# Nanobody design against a transglutaminase domain-containing protein

The target is a transglutaminase domain-containing protein from Acidobacteriota.

Target sequence, possibly a single domain: MSSRHRTWSVEERDVLRTLRRPEDVQRFVDELPYNREDGGETCRSPRRVLRDQTAQCFEAAVFAAAVFRFQGRRPLVLLLAAVRDEHHLLALFREKKDGGAWGAVGKSKFVGLRFRDPVYRTPRELAMSYFESYYNDDAEKTLRAISRPIDLSRVDGRNWERSEEDIWGVSEWIGLHAVRPLVTPSQARGLRRVEPVAFAQGLLPGQKHPPRERIQG

Starting nanobody, numbered sequentially like the target: QVQLVESGGGLVQAGGSLTLSCVASGRTISSLAVGWFRQAPGKEREFVAAISGSLGSTNYADSVKGRFTISRDDAKNTVYLQMNSLKPEETAVYYCAAISPFGVIREDGYYAYWGQGTQVTVSS

Predicted structure:
């Protein structure tokens, strides 16, 4: 057991041990009440996510990365950069078998911006699996670029896992990372809007009532 | 959601000064990274300056360093761009743009919210 396990409380370690696989982590973050930030914006550390039992997309991705680290993986996140839309953060994991494929955990207002099974050869391939379902309230497809995988261990000195304060410095540090275009300017100008049927799916009675946070806000 | 309104543009002589304002609504300015961009006719939009939300860090394009200053007034929910020693080639529409917390200072224009722009014309 690494010395980093000892910095968590007994209660915290008990919960983290139950999150054995990436899909267990995804289920955990899916079951958290979404942090609507009604009392003001927050930037919770993973410790505070566990204690407060709520998260928005950034908080959930950083939490998942902390769980991955607890399980012996690297604490990797991926920034999805957009225009005329909010950015999104994913926690990445990698399976050694089958050539080291990438998967992801994420909490999002977009129906399609959730778990990805580890079947993607590169972070770019994984990111492109979200492209068609990443859109704004005007049905514009808005995803444009991604970072490289970002290793949160590089900011251990900011106590990103367990800070009792909002981790805005970590948030800013993530945002400073260079992003690489997924599409050319010509391709971006030629994008069709999301099909009306696909755009309306989150409003269908049989699926769920309008998920303001998960589809288009 | 977040709306940005620029003001303060106008006509000025070369060597003169202007102050642009970007008033935000829908979210506290201190929780946003705010950037200024400009676009001259027939040219690509270019980065001018930005200020980060939580840390107040600033960054400037090389062409404006030492002449332009970005600042903010949290009480007025406003970001300012003080432009001194203006040159005719700085004639452009100036845009304010903003990103939420983890999308801090960027030069690449991947910003979530954009204002309508304010015209700055620098006469020779």
């Amino acid at each position: 057991m690494s010395s980093r396990h000892r910095t968590w409380s007994v209660e915290e370690r008990d919960v983290l041990r139950t999150l054995r696989r990436p899909e267990d982590v995804q289920r955990f973050v899916d079951e958290l009440p979404y942090n609507r930030e009604d009392g003001g914006e927050t930037c919770r550390s993973p410790r505070r996510v566990l204690r407060d039992q709520t998260a928005q997309c950034f908080e959930a991705a950083v939490f998942a990365a902390a769980v991955f680290r607890f399980q012996g993986r690297r604490p990797l996140v991926l920034l999805l950069a957009a225009v005329r839309d909010e950015h999104h953060l994913l926690a990445l994991f990698r399976e050694k078998k089958d050539g080291g494929a990438w998967g992801a955990v994420g909490k999002s207002k977009f129906v399609g911006l959730r778990f990805r099974d580890p079947v993607y050869r590169t972070p770019r391939e994984l990111a492109m699996s979200y492209f068609e379902s990443y859109y704004n309230d005007d049905a514009e497809k808005t995803l444009r670029a991604i970072s490289r995988p970002i290793d949160l261990s590089r900011v251990d000195g900011r106590n990103w896992e367990r800070s009792e304060e909002d981790i805005w410095g970590v948030s800013e540090w993530i945002g400073l990372h260079a992003v690489r275009p997924l599409v050319t300017p010509s391709q971006a100008r030629g994008l069709r809007r999301v099909e009306p049927v696909a755009f309306a799916q989150g409003l269908l009675p049989g699926q769920k009532h309008p998920p303001r946070e998960r589809i288009q806000g | 959601q977040v709306q940005l309104v620029e003001s303060g543009g106008g006509l000025v002589q070369a060597g003169g000064s202007l102050t642009l304002s970007c008033v935000a609504s829908g979210r506290t300015i201190s929780s946003l990274a705010v950037g200024w961009f400009r676009q001259a006719p027939g040219k690509e939009r270019e980065f001018v300056a930005a200020i980060s939300g939580s840390l107040g860090s600033t960054n400037y394009a090389d062409s404006v360093k030492g002449r332009f200053t970005i600042s903010r007034d949290d009480a007025k929910n406003t970001v300012y761009l003080q432009m001194n020693s203006l040159k005719p080639e700085e004639t452009a529409v100036y845009y304010c743009a903003a990103i939420s917390p983890f999308g801090v200072i960027r030069e690449d224009g991947y910003y979530a919210y954009w204002g309508q722009g304010t015209q700055v014309t620098v006469s020779s």

Every structure and outcome here is a computed prediction, not a laboratory measurement.

## Step 1: S31→H, Y110→W, Y113→N

Predicted binding with these replacements worsens sharply against the reference, the best design so far. In the reference, the binder's S31 (CDR1) rests on target E41. In CDR3, Y113 hydrogen-bonds to target E86, while Y110 lies against A81, A82, V83, R144, A145 and V179. Tryptophan may be too bulky there, but the variant cannot be placed reliably, so the cause is unresolved. The starting design remains the reference.

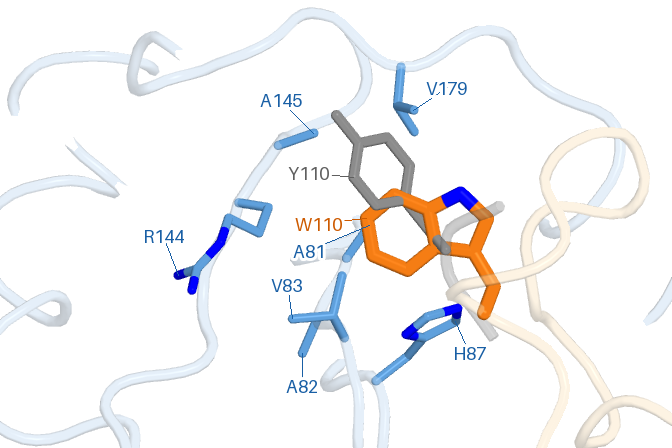
Y110→W beside target A81–V83, H87, R144, A145 and V179, with the old side chain gray, the new one orange and target residues blue. Here and below, any dashes link polar atoms that lie close in one sampled model; the text goes by what most predictions agree on, which may be fewer bonds.

## Step 2: S54→G, P101→F, I105→L

The computed consequence is strengthened binding. In CDR3, P101 offered a backbone hydrogen bond to target S171, whereas F101 lies against target Q56, F58 and W168. Aromatic packing is a plausible source of the gain, though it is not tested alone. G54 in CDR2 gives up serine's contact with W168, and L105 loses isoleucine's faint contact with target G175 and L176. All three replacements enter the reference.

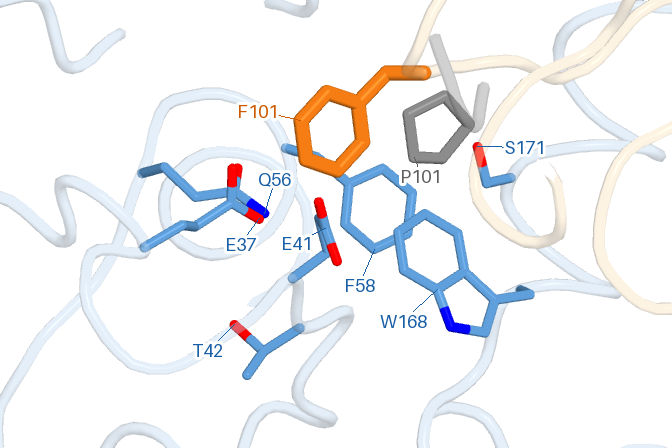
P101→F among target residues including Q56, F58, W168 and S171.

## Step 3: T28→V, S31→K, G53→D

This mutant shows diminished target binding in the prediction. Valine lacks threonine's hydroxyl, and the hydrogen bonds from binder position 28 to target E41 disappear. K31 keeps contact with target W168 but leaves E41. D53 makes no lasting contact and brings a negative charge to a position near target E172, which may also hurt. The reference is unchanged.

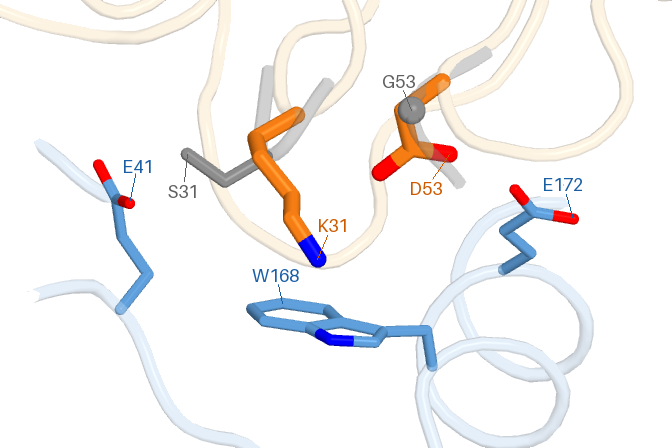
S31→K and G53→D with target E41, W168 and E172.

## Step 4: G53→M, Y110→F

With this pair, affinity for the target is expected to stay put. M53 reaches target W168. F110 keeps tyrosine's packing against target V83, R144, A145 and V179 and adds A81, A82 and H87, although the backbone hydrogen bond to H87 is lost. The ring seems to matter more than its hydroxyl. Neither replacement is retained.

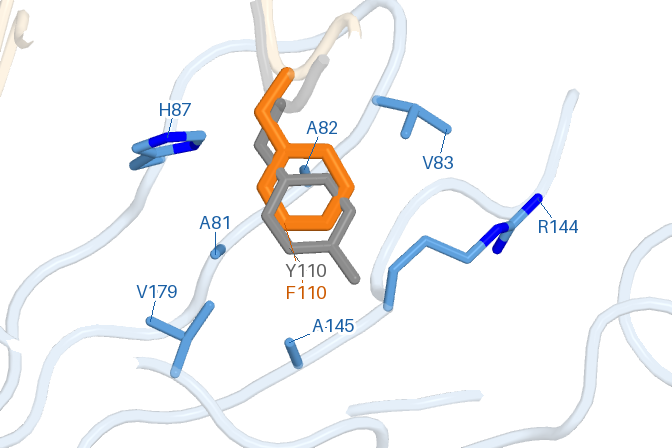
Y110→F with target A81–V83, H87, R144, A145 and V179.

## Step 5: L105→V, G109→L

In simulations of the complex, this variant is predicted to bind less favorably than the reference. V105 only grazes target G175 and L176, while L109 makes a fuller contact with target V83 than glycine did. However, the binder shifts, and its R27 and T28 lose contacts with target E41. Glycine may give CDR3 a backbone shape that leucine cannot easily adopt. The reference stands.

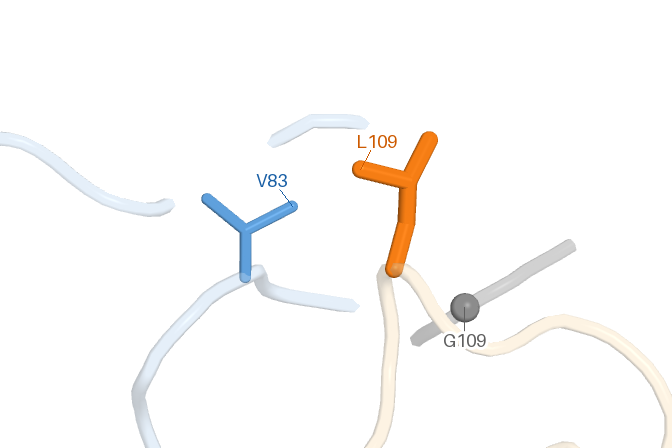
G109→L beside target V83.

## Step 6: S52→D, R106→S

Modelled binding with these replacements holds. In CDR2, D52 exchanges a hydrogen bond to target E172 for a close approach of like charges. S106 loses arginine's hydrogen bond to the target G175 backbone and its contact with V179. The binder shifts and its S57 bonds to E172, but the contacts do not fully explain why the losses are tolerated. The pair is set aside.

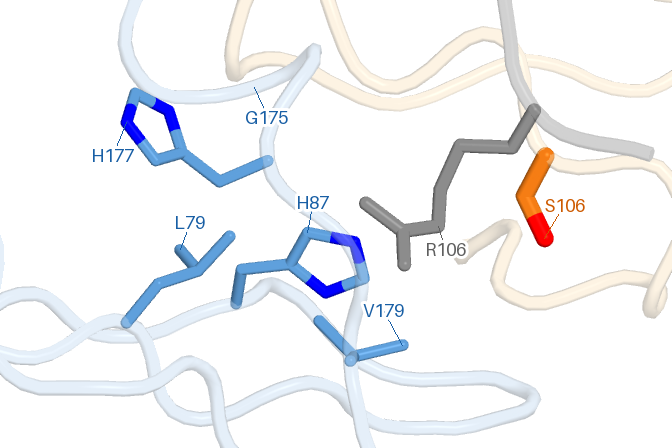
R106→S with target L79, H87, G175, H177 and V179.

## Step 7: L55→N, I99→M, V104→T

The predicted consequence is greatly weakened binding. N55 gains a backbone hydrogen bond to target E172, but two CDR3 contacts fade: M99 scarcely reaches target H87, and T104 scarcely reaches G175. Flexible methionine and polar threonine may fit less snugly than the branched hydrocarbons they replace. The binder also shifts, and its T28 stops hydrogen-bonding to target E41. None of these replacements is kept.

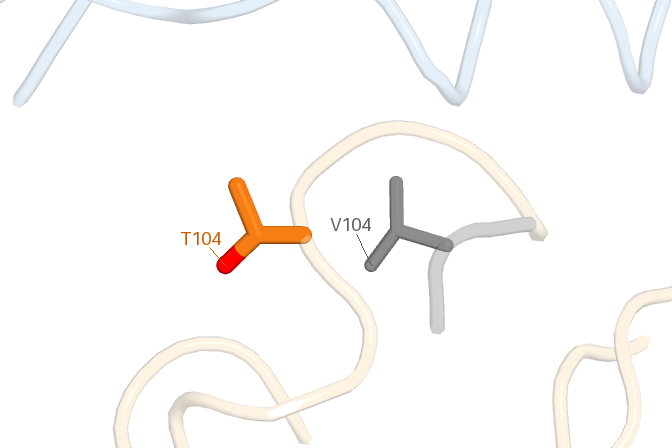
V104→T, with the old binder laid onto the new pose and no target residue close enough to draw.

## Step 8: S31→Q, F102→V, V104→I

For this mutant, computed target binding is severely diminished, and no dependable complex emerges. In the reference, the binder's F102 sits among target F58, L79, H87, L89 and I174, with a backbone hydrogen bond to S171. Valine is probably too small to fill this largely hydrophobic pocket. Larger side chains at binder position 31, beside target E41 and W168, and at 104, beside G175, could also contribute. The reference stays.

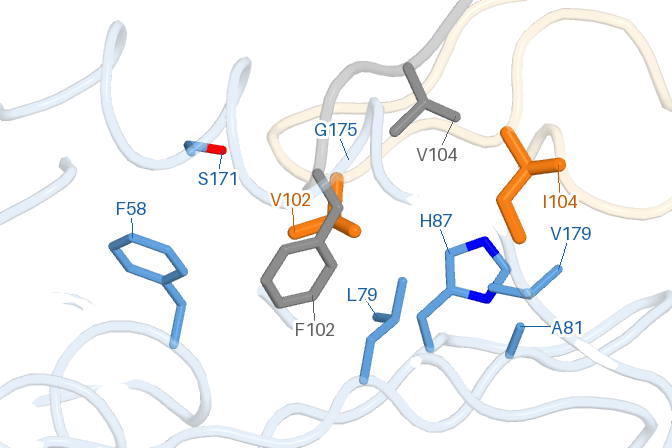
F102→V and V104→I among target residues including F58, L79, H87, S171 and G175.

## Step 9: S31→Q, F102→M, L105→S

With these replacements, affinity is expected to decrease steeply. Again the binder's position is uncertain. Methionine is longer than valine but lacks the flat ring that F102 sets into the target pocket, and L105 had no stable contact to lose. Because S31→Q appears in both this step and the previous one, position 102 cannot take sole blame. The variant is dropped.

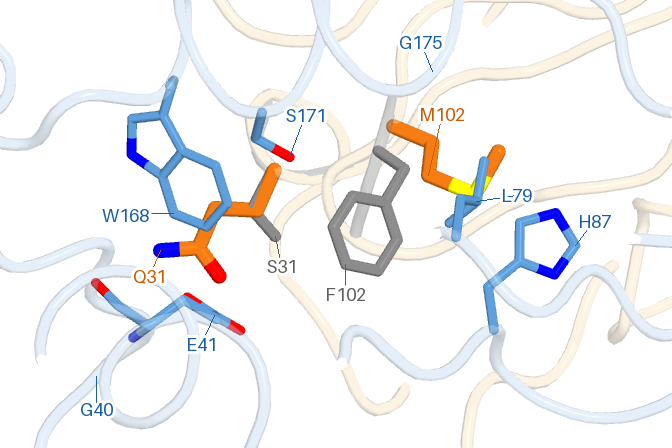
F102→M and S31→Q, laid onto the earlier design's pose, with target residues including E41, L79, H87 and W168.

## Step 10: L105→R, Y111→M

In simulations, this variant is predicted to bind far more favorably than the reference. Where leucine made no lasting contact, R105 lies along target H87 and V179 and hydrogen-bonds to the backbone of G175 and H177, as the binder's R106 did in the starting design. Arginine suits such a site, since its long stem can pack while its tip donates hydrogen bonds to carbonyl oxygens. M111 keeps tyrosine's backbone pairing with target R84.

The binder's F101 also gains target C43, and F102 gains G175, although R27 and T28 lose contacts with target E37 and E41. R105 is the likelier source of the improvement, but it is not isolated. Both replacements join the reference.

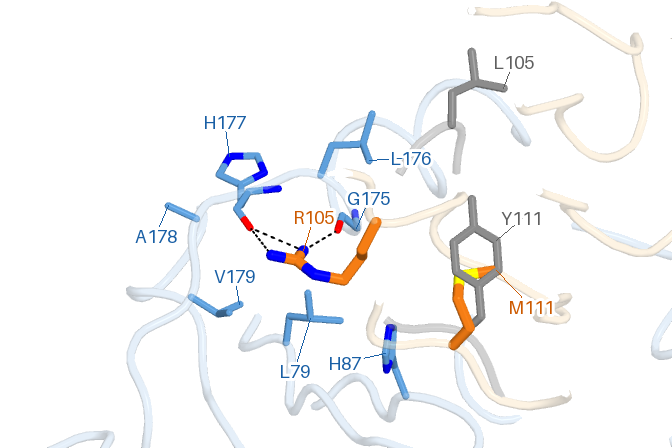
L105→R and Y111→M, with the old binder laid onto the new pose, near target L79, H87 and G175–V179.

## Step 11: T28→V, S100→D, F102→E

Predicted binding with this set worsens drastically, leaving no trustworthy arrangement of the complex. The binder's S100 hydrogen-bonded to target E86, which aspartate would tend to repel. E102 would have to bury a charge in the hydrophobic pocket around target L79, L89 and I174. Either seems costlier than altering T28, which by now only brushes target G39 and E41. The reference is retained.

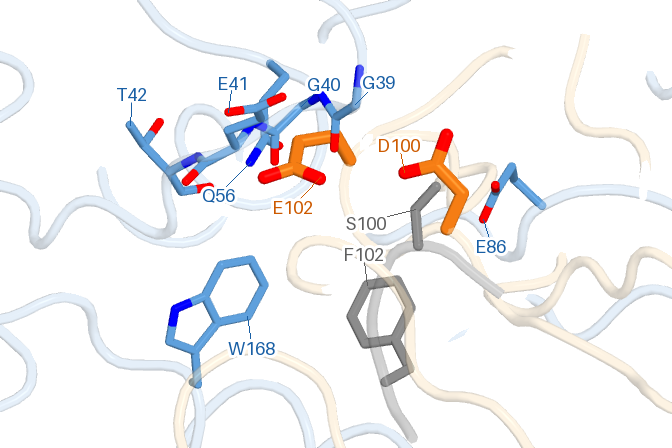
F102→E and S100→D, laid onto the earlier design's pose, with target residues including E41, Q56, E86 and W168.

## Step 12: V104→N, A112→G

The modelled consequence is much weaker binding. N104, like valine, only skims target L176. G112 trades alanine's packing against target D85 and E86 for a backbone hydrogen bond with D85. The binder shifts, and its F101 leaves target C43. These modest changes hardly account for the size of the loss, which may reflect a looser CDR3. Neither replacement is carried forward.

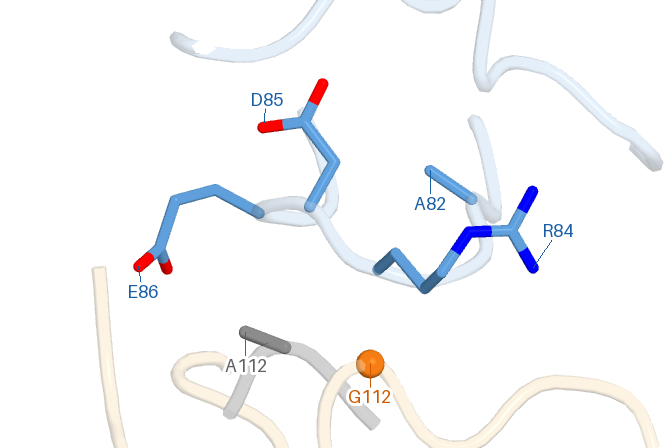
A112→G with target A82, R84, D85 and E86.

## Step 13: T28→S, Y110→F

This mutant's target binding is predicted to be preserved. S28 relinquishes only marginal contacts with target G39 and E41. F110 still lies against target V83 and R144, and gains A81 and A82 while losing the backbone hydrogen bond to H87. As in step 4, the tyrosine hydroxyl appears dispensable. The reference does not change.

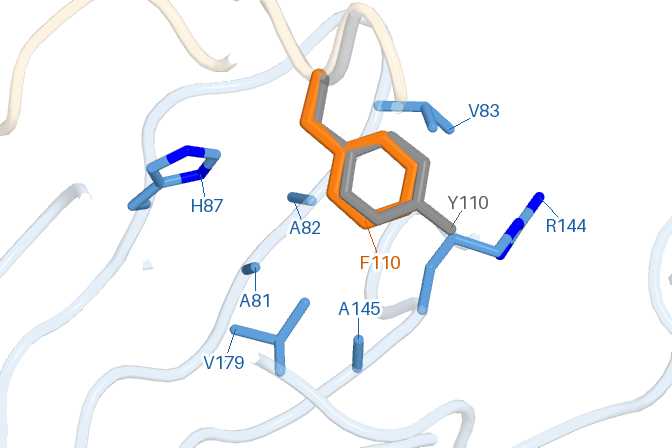
Y110→F beside target A81–V83, H87, R144, A145 and V179.

## Step 14: S52→H, F102→L, R105→Q

With these three replacements, affinity is expected to fall a long way. H52 gains packing against target E172 and L176, but L102 touches only L79 and S171, leaving most of phenylalanine's pocket contacts unmade. Shorter, uncharged Q105 loses arginine's hydrogen bonds to target G175 and H177. The binder shifts, and its F101 leaves target C43, Q56 and W168. Some CDR1 contacts return, apparently without compensating. The reference stands.

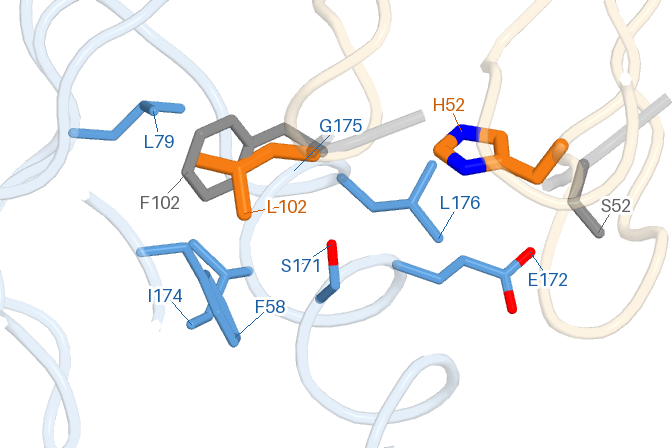
F102→L and S52→H among target residues including F58, L79, S171, E172 and L176.

## Step 15: G54→F, R105→M, Y110→V

In simulations, this variant is predicted to bind far less favorably than the reference. The binder adopts a different pose, in which none of the new residues holds a steady contact. Position 54 had none before. Methionine cannot supply the hydrogen bonds of R105, and valine lacks the broad ring that Y110 laid against target V83 and R144, so two anchors probably go at once. The variant is discarded.

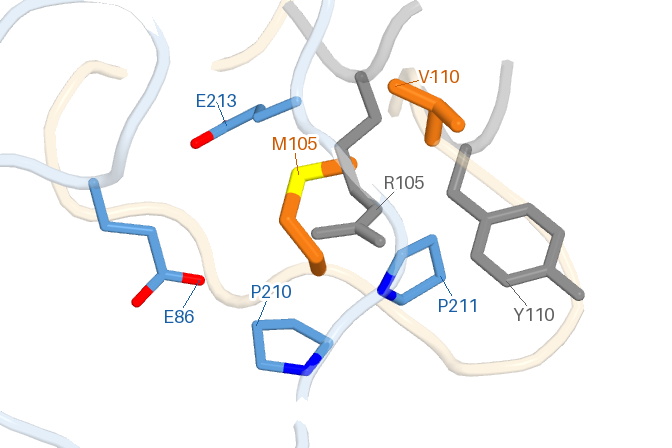
R105→M and Y110→V, with the old binder laid onto the new pose, and target E86, P210, P211 and E213.

## Step 16: R27→A, F101→N, R105→M

Computed binding with these replacements worsens greatly, and the binder shifts. A27 loses arginine's hydrogen bond to the target G39 backbone, and M105 merely grazes target L176. N101 leaves the surface formed by target C43, Q56, F58 and W168 and hydrogen-bonds to E86 and H87 instead. These new bonds seem a poor exchange for the aromatic packing and arginine contacts lost together. The reference is unchanged.

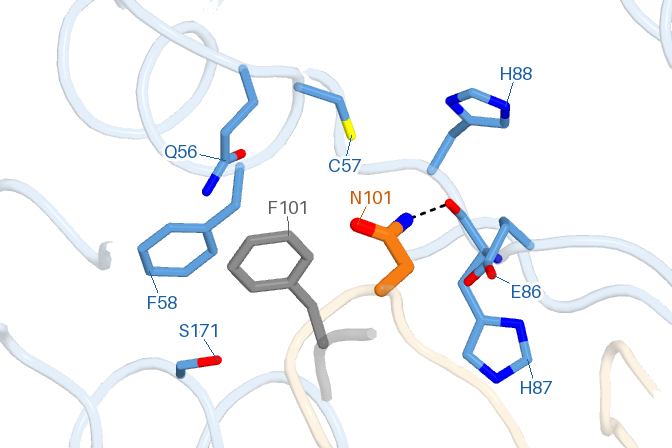
F101→N among target residues including Q56, F58, E86 and H87.

## What the target wants from a binder

The best design is the reference from step 10, which differs from the start by S54→G, P101→F, I105→R and Y111→M. It is predicted to bind far better than the start, with a confidently modelled interface.

Final sequence: QVQLVESGGGLVQAGGSLTLSCVASGRTISSLAVGWFRQAPGKEREFVAAISGGLGSTNYADSVKGRFTISRDDAKNTVYLQMNSLKPEETAVYYCAAISFFGVRREDGYMAYWGQGTQVTVSS

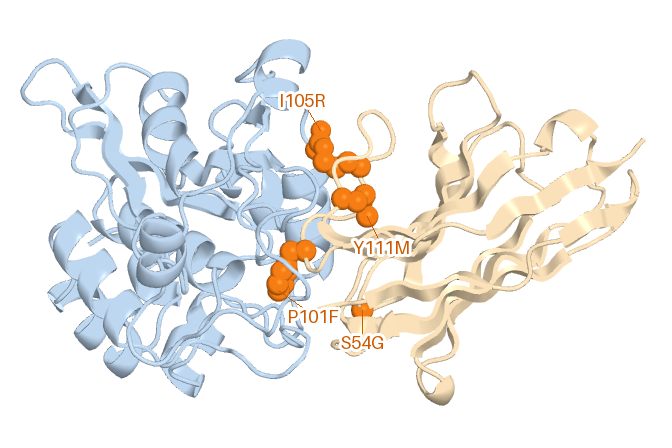
The final complex, with the target pale blue, the binder pale orange and side chains that differ from the start as orange spheres.

The predictions favor an interface carried by CDR3, though every step changes several residues, so individual roles are inferred. They favor phenylalanine at binder position 101, against target F58 and W168, and at 102, in the pocket lined by F58, L79, H87, L89 and I174. At binder position 105 they favor arginine, reaching the target backbone at G175 and H177. At 110, either tyrosine or phenylalanine serves against target V83 and R144.

Support comes from the binder's I99 against target H87, S100 and Y113 bonded to E86, A112 against D85 and E86, and the backbone of 111 paired with R84. In CDR1, R27 and S31 hold target G39, and every variant that enlarges position 31 fares worse.

The predictions discourage removing the rings at binder positions 101, 102 and 110, replacing R105 with a neutral residue, making V104 polar, or putting an acid at 100 or 102. They favor keeping these CDR3 anchors seated over adding contacts at the edge of the site.